# Editing a nanobody against a staphylococcal DUF3846 protein

The starting design is a nanobody that sits against the C-terminal end of its target, a DUF3846 domain-containing protein from Staphylococcus. All structures and binding outcomes here are computational estimates, and none has been measured.

Target sequence: MRTFYMYSEKTQSLTTINAHETVDTLKLFYQIIGCNIVEMVYLDHGITIVVDEEGLLKNPIDINVIKEKKTNQTMQMTGNMIFIAIDEYGQTVGLNEKQMKYIEKELEIVTIPISLLT

Starting nanobody: QVQLVESGGGLAQAGGSLRLSCAASGRTISDFIMAWFRQPPGKEREFVAAGRWSRGTTYYADSVKGRFTISRDNAKNTVYLQMNSLKPEDTAVYYCAAIELLSSPTLDVLFYWGQGTQVTVSS

Predicted structure:
Amino acid sequence: MRTFYMYSEKTQSLTTINAHETVDTLKLFYQIIGCNIVEMVYLDHGITIVVDEEGLLKNPIDINVIKEKKTNQTMQMTGNMIFIAIDEYGQTVGLNEKQMKYIEKELEIVTIPISLLT
Amino acid sequence: QVQLVESGGGLAQAGGSLRLSCAASGRTISDFIMAWFRQPPGKEREFVAAGRWSRGTTYYADSVKGRFTISRDNAKNTVYLQMNSLKPEDTAVYYCAAIELLSSPTLDVLFYWGQGTQVTVSS
């Protein structure tokens, strides 16, 4: 059983996804994010964010601002975001407890209307 | 930097009204996009309203549109949230935020947060 976190743009909250080891994760990501091509954004601590690669091209209403609290570095993404880990063979694996605590405590995620930034 | 202090929270009845205030010091509110967020019990912080008065625009979450109004008083360096037709679902800690946009080469978006003020709406 693999545990992922999903940030829902609509509810502006983190939720847990549990996927059996046999689940086609790419198909799952497409369904959750609502897209047909994803981008992988690699963070420190072995954490990867999965997002719609073409999200900015779809005239989004909202944008997510992600800040790492200790460094104050920020990034911006559109749509639902899935937090995963990648093993040494490049395979999608579940988050461990340390990674889950890092996402919960050290990342600040705020969704705002994208027009505030333009 | 900028310091933000919210006030005006408290207990209200469903259908009632409250006005929240956010007093800023250190820098003028005209330097920022000013916003209100709220954190309902057991949930994450969510966007409520914002004003970008340099462009004459205001923004509201769908759940509060038509009921809440963001405004400012530049002379008092203060932002307000008028909350009308309150519902139990509006129960949350309300946070004021100042949003600073820093240029180049990528857009940095910085948030400065107040301490929050509790709003409780009973049925």

Residues are numbered sequentially along each chain, without an antibody numbering scheme. The binder's Ile33 in CDR1 and Ala50, Arg52 and Tyr59 in CDR2 gather around target Leu116, in a short helix. From CDR3, Leu101, Leu107 and Val109 meet target Leu117, while Phe111 lies on target Val65, Val110 and Ile112. Framework residues extend the interface across the target's strands.

Each step edits the incumbent, meaning the best design so far, and is compared with it.

## Step 1: A50H

Q: Is A50H predicted to improve or worsen binding?

A: Worsen it, by a wide margin. Binder Ala50 packs against target Leu116, whereas the histidine variant yields no reliable binding pose. The likely reason is that a polar ring cannot fit where a methyl group meets the leucine. Alanine stays.

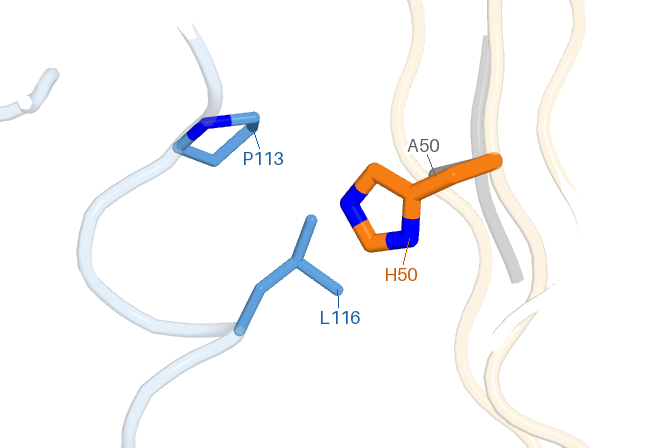
A50H near target Pro113 and Leu116, with the old side chain gray, the new one orange and target residues blue. These views use one predicted model apiece and draw its polar contacts as dashes; the discussion ignores those that don't recur across predictions.

## Step 2: D108G

Q: Does D108G show enhanced predicted affinity over the incumbent?

A: No, comparable. Binder Asp108 in CDR3 only grazes target Thr74, as does glycine. Small contact gains and losses elsewhere leave the outcome unchanged, so the carboxylate seems to contribute little in this design. The edit is not kept.

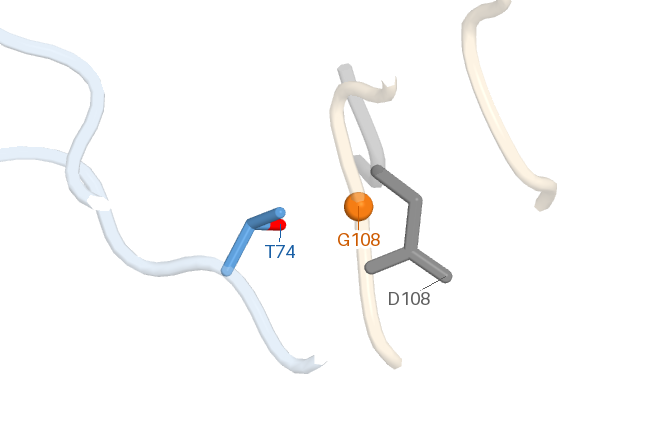
D108G beside target Thr74.

## Step 3: L101W/L107M

Q: If built, would L101W/L107M be expected to beat the incumbent?

A: Probably not; it would fall short. Both binder leucines pack on target Leu117. Trp101 keeps that contact, but Met107 loses it, retaining its backbone hydrogen bond to target Gln76. The new shapes may fit this hydrophobic spot less well, though the pair does not reveal which edit is responsible. Both are dropped.

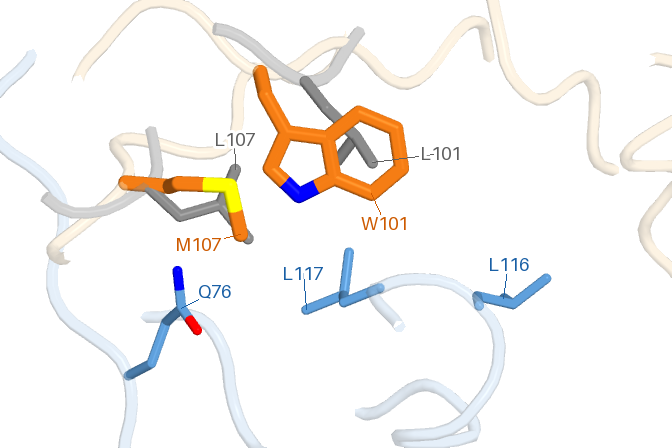
L101W/L107M with target Gln76, Leu116 and Leu117.

## Step 4: R55W

Q: Claim: R55W is a better predicted binder than the incumbent. Agree or disagree?

A: Agree, it is predicted to bind better. Binder Arg55 in CDR2 hydrogen-bonds to the backbone of target Thr118, while tryptophan packs against both that residue and Leu117. An aromatic ring may suit this largely nonpolar end of the target better than a flexible, charged chain. Binder Asp108 and the Val109 backbone also gain hydrogen bonds to target Thr74, although the latter appears in steps 2 and 3 without a gain. R55W joins the incumbent.

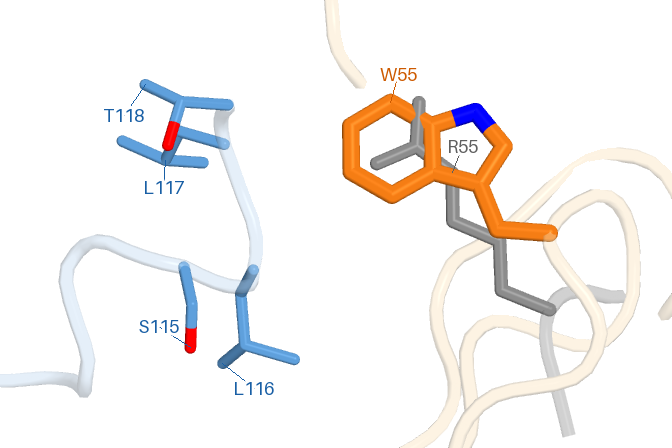
R55W with target Ser115, Leu116, Leu117 and Thr118.

## Step 5: V109P

Q: Does the model have V109P improving or worsening binding?

A: Worsening it sharply. Binder Val109 packs on target Val65, Gln76 and Leu117, and its backbone hydrogen-bonds to target Thr74. Proline keeps the Val65 and Leu117 contacts but loses the others. It has no backbone NH to donate and restricts the loop's shape, either of which could explain the cost. Valine stays.

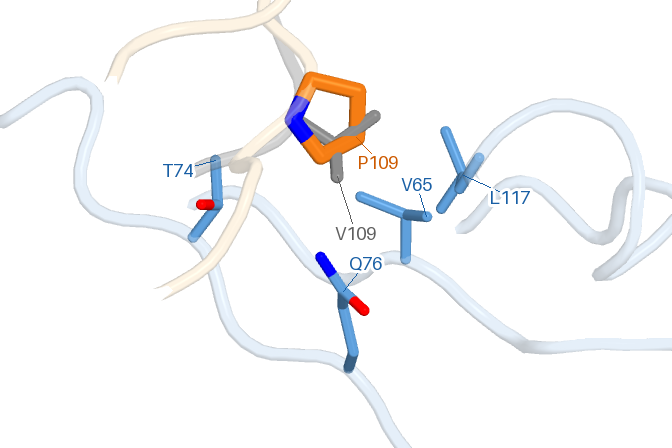
V109P with target Val65, Thr74, Gln76 and Leu117.

## Step 6: Y59E

Q: Is the computed affinity of Y59E enhanced over the incumbent's?

A: Yes, enhanced. Binder Tyr59 packs on target Ser115 and Leu116 and hydrogen-bonds to the Ser115 backbone. Glutamate also bonds to Ser115, and packs on target Pro113 and Leu116. Ser115 lies near the start of the helix, where a carboxylate is often well suited to accepting hydrogen bonds, which may explain the gain. Y59E is carried forward.

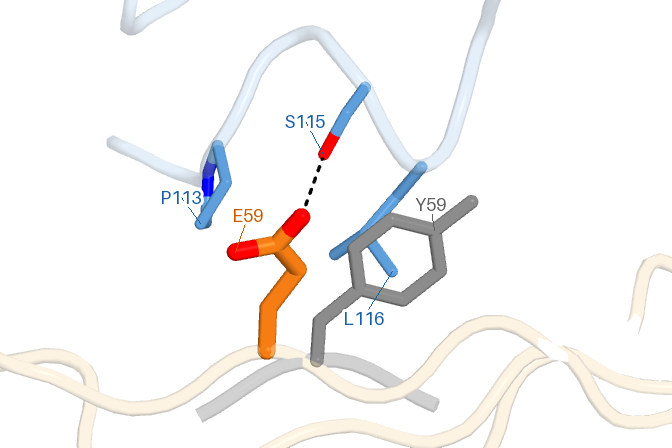
Y59E with target Pro113, Ser115 and Leu116.

## Step 7: I33Y/E59M

Q: Assuming I33Y/E59M were built, should we expect it to outbind the incumbent?

A: Probably not; it would fall far short. Binder Ile33 and Glu59 both touch target Leu116, and the variant has no dependable pose. Tyrosine may crowd that leucine, while methionine cannot replace glutamate's hydrogen bond to target Ser115. Either or both could be responsible, and neither is kept.

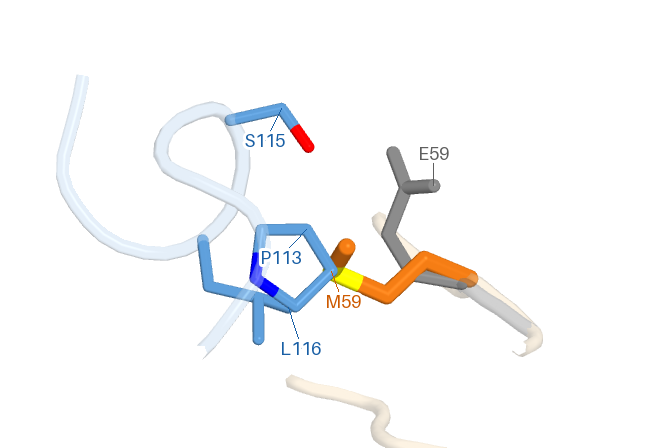
E59M with target Pro113, Ser115 and Leu116, the variant overlaid on the earlier design's pose.

## Step 8: L101G

Q: Claim: L101G is predicted to bind better than the incumbent. Agree or disagree?

A: Disagree; its predicted binding is worse. Binder Leu101 packs on target Leu117, but glycine makes no lasting contact. Binder Asp108 also loses its bond to target Thr74, and binder Phe111 its contact with target Ile112. Removing the side chain may loosen CDR3 more widely. Leucine stays.

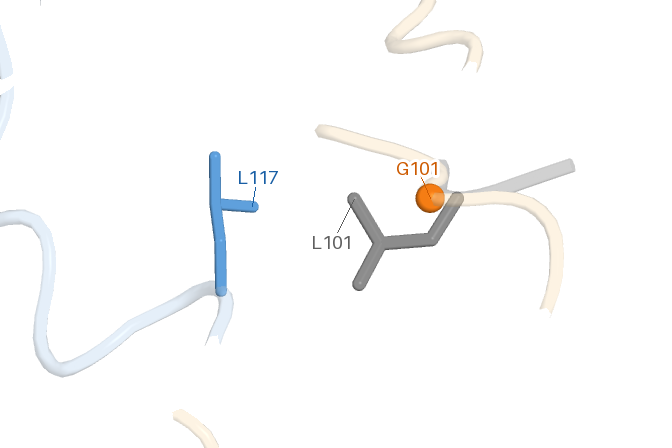
L101G beside target Leu117.

## Step 9: L101W

Q: Is L101W alone expected to improve or worsen binding?

A: Worsen it greatly. Tryptophan keeps the leucine's contact with target Leu117 and adds target Gln76, while binder Asp108 loses its bond to target Thr74. These contacts hardly explain so large a drop. Together with steps 3 and 8, it suggests that the loop needs a medium-sized side chain here. The incumbent stands.

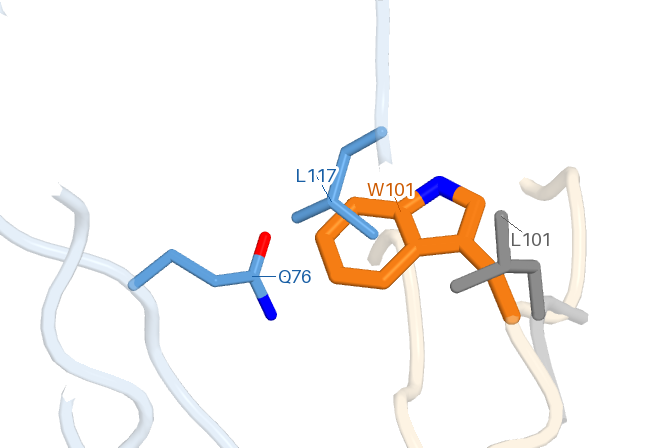
L101W with target Gln76 and Leu117.

## Step 10: R52K/L110Q

Q: Does R52K/L110Q show enhanced affinity over the incumbent in the model?

A: No, diminished. Binder Arg52 hydrogen-bonds to the backbone of target Leu116. Lysine still packs on that leucine but bonds to the backbones of target Ser115 and Thr118 instead. Binder position 110 in CDR3 only brushes the target as either leucine or glutamine, and binder Trp55 loses contact with target Leu117. The rearrangement at the helix may be costly, but neither edit is isolated. Both are dropped.

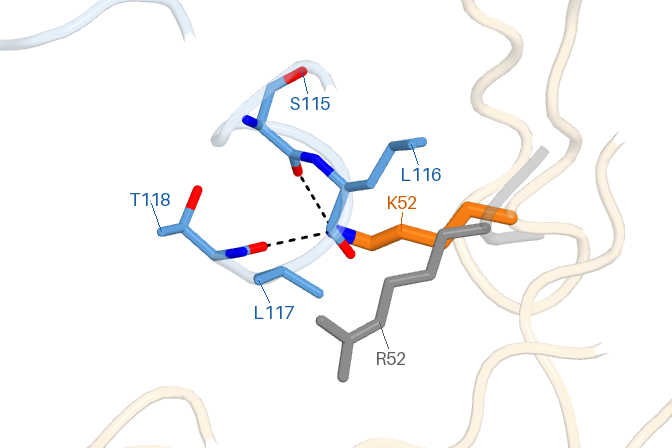
R52K with target Ser115, Leu116, Leu117 and Thr118.

## Step 11: F111L

Q: If F111L were made, would it be predicted to beat the incumbent?

A: Probably not; they would be even. Binder Phe111 covers target Val65, Val110 and Ile112, whereas leucine packs on target Lys67 and makes a backbone hydrogen bond to it. Binder Leu107 gains packing on target Ile63, Leu117 and Thr118 but loses its bond to target Gln76, and binder Leu101 leaves Leu117. CDR3 seems to trade one arrangement for an equally good one. The edit is not kept.

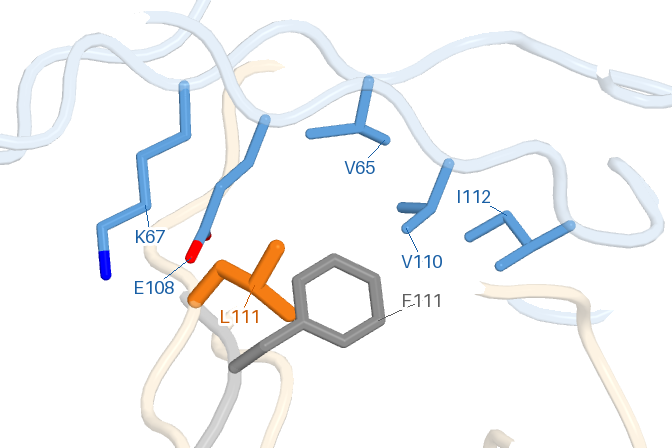
F111L with target Val65, Lys67, Glu108, Val110 and Ile112.

## Step 12: I33F

Q: Claim: I33F has better computed binding than the incumbent. Agree or disagree?

A: Disagree; it is predicted to be far worse. Binder Ile33 packs on target Leu116, and with phenylalanine no convincing pose emerges. Both residues are hydrophobic, so size or shape is the likely problem. The tyrosine in step 7 may therefore have been enough to disrupt that variant too. Isoleucine stays.

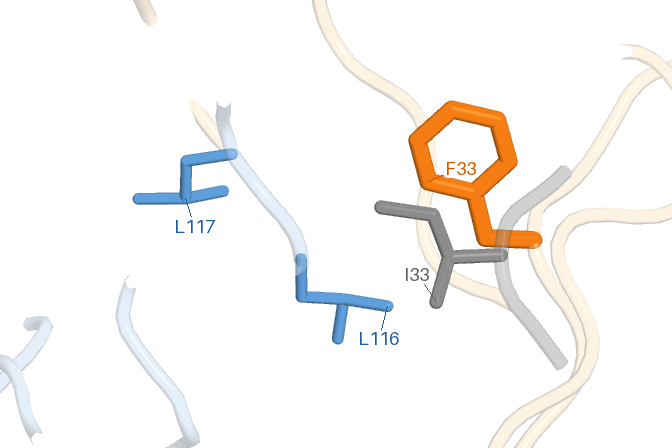
I33F with target Leu116 and Leu117.

## Step 13: L110Q/F111L

Q: Is L110Q/F111L predicted to improve or worsen binding?

A: Improve it. Binder Leu110 only grazes target Asn72 and Thr74, but glutamine hydrogen-bonds to the Asn72 backbone. Binder Leu111 bonds to target Lys67 as in step 11, and this time retains phenylalanine's contact with target Val65. Binder Ile99 gains packing on target Ile112, while binder Leu101 again leaves target Leu117.

F111L alone is neutral, so adding glutamine makes the difference. Yet Gln110 makes no such bond alongside Phe111 in step 10, suggesting that it needs the loop arrangement that Leu111 allows. Both edits are carried forward.

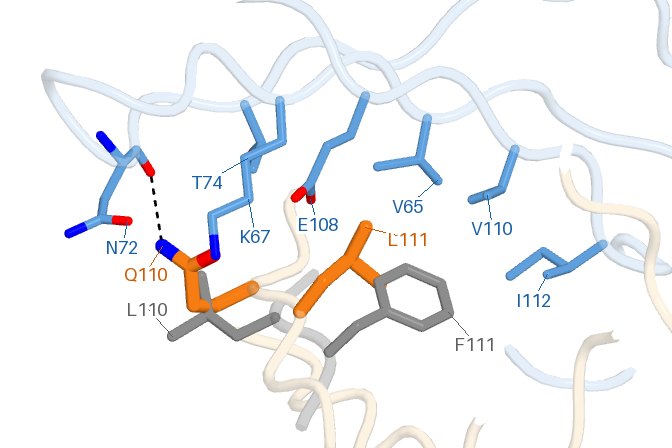
L110Q/F111L with target Val65, Lys67, Asn72, Thr74, Glu108, Val110 and Ile112.

## Step 14: W55Y

Q: Is the modelled affinity of W55Y enhanced over the incumbent's?

A: No, comparable. Binder Trp55 packs on target Leu117 and Thr118, while tyrosine makes no persistent contact. That packing is evidently dispensable here, so the gain in step 4 may owe something to removing arginine. Tryptophan stays.

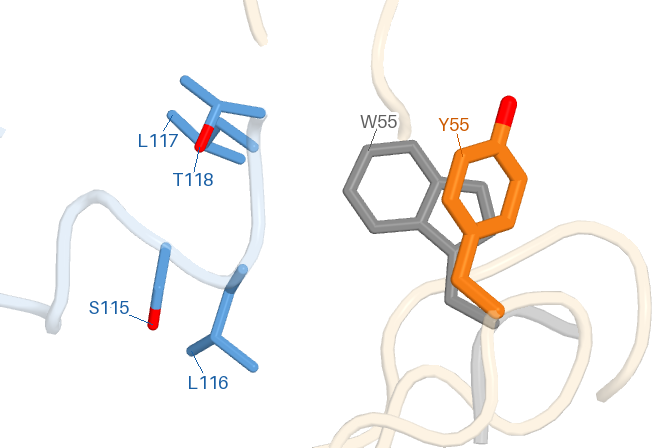
W55Y with target Ser115, Leu116, Leu117 and Thr118.

## Step 15: L107I/V109S

Q: Once built, would L107I/V109S be expected to bind better than the incumbent?

A: Probably not; it would fall far behind. Binder Leu107 packs on target Ile63, Ile114, Leu117 and Thr118, but isoleucine holds none of these contacts. Serine gives up Val109's packing and backbone bond, merely skimming target Asn72 and Thr74. Binder Gln110 also loses its bond to Asn72. Altered branching and a small polar side chain probably unseat CDR3, though their shares cannot be separated. Neither is kept.

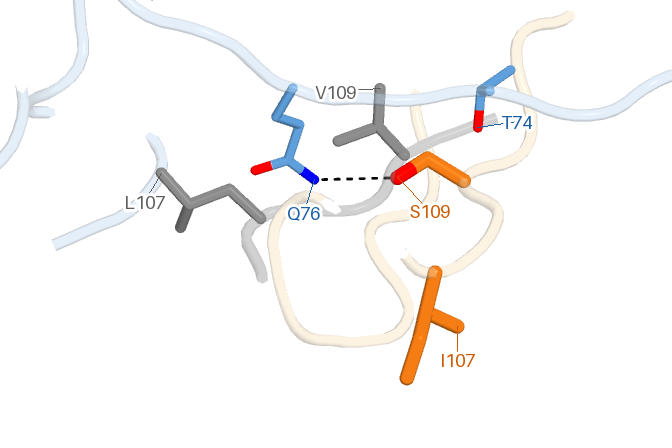
L107I/V109S with target Thr74 and Gln76, the old binder overlaid on the new pose.

## The resulting design

The best design is R55W/Y59E/L110Q/F111L, from step 13. It is predicted to bind far better than the starting nanobody, and its interface is modelled with confidence.

Final nanobody: QVQLVESGGGLAQAGGSLRLSCAASGRTISDFIMAWFRQPPGKEREFVAAGRWSWGTTEYADSVKGRFTISRDNAKNTVYLQMNSLKPEDTAVYYCAAIELLSSPTLDVQLYWGQGTQVTVSS

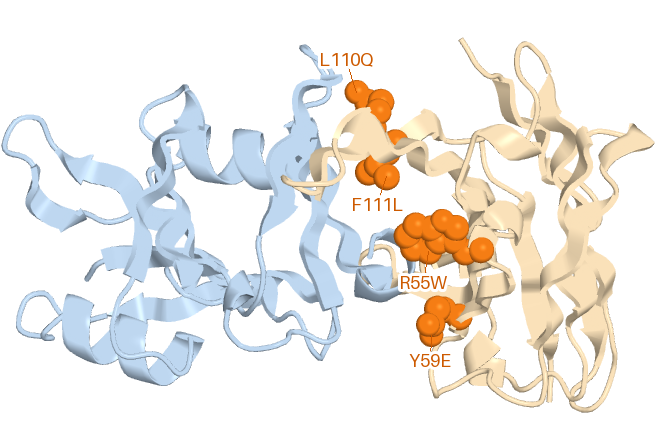
The whole final complex, with the target pale blue, the binder pale orange and side chains that differ from the start as orange spheres.

## What this target wants from a binder

Around target Leu116, the predictions favor compact nonpolar side chains, binder Ile33 and Ala50, with Arg52 bonding to the target backbone and Glu59 to target Ser115. At binder position 55, tryptophan and tyrosine serve about equally.

On the patch formed by target Ile63, Val65 and Leu117, they favor the aliphatic binder residues Leu107 and Val109, with the latter's backbone free to bond to target Thr74. Binder Gln110 and Leu111 are favored as a pair, reaching target Asn72 and Lys67. The binder's framework Phe37, Phe47 and Trp113 cover the target's strands throughout, but are never varied.

The predictions argue against rings at binder positions 33 and 50, glycine or tryptophan at 101, proline at 109, and the combination of Ile107 with Ser109.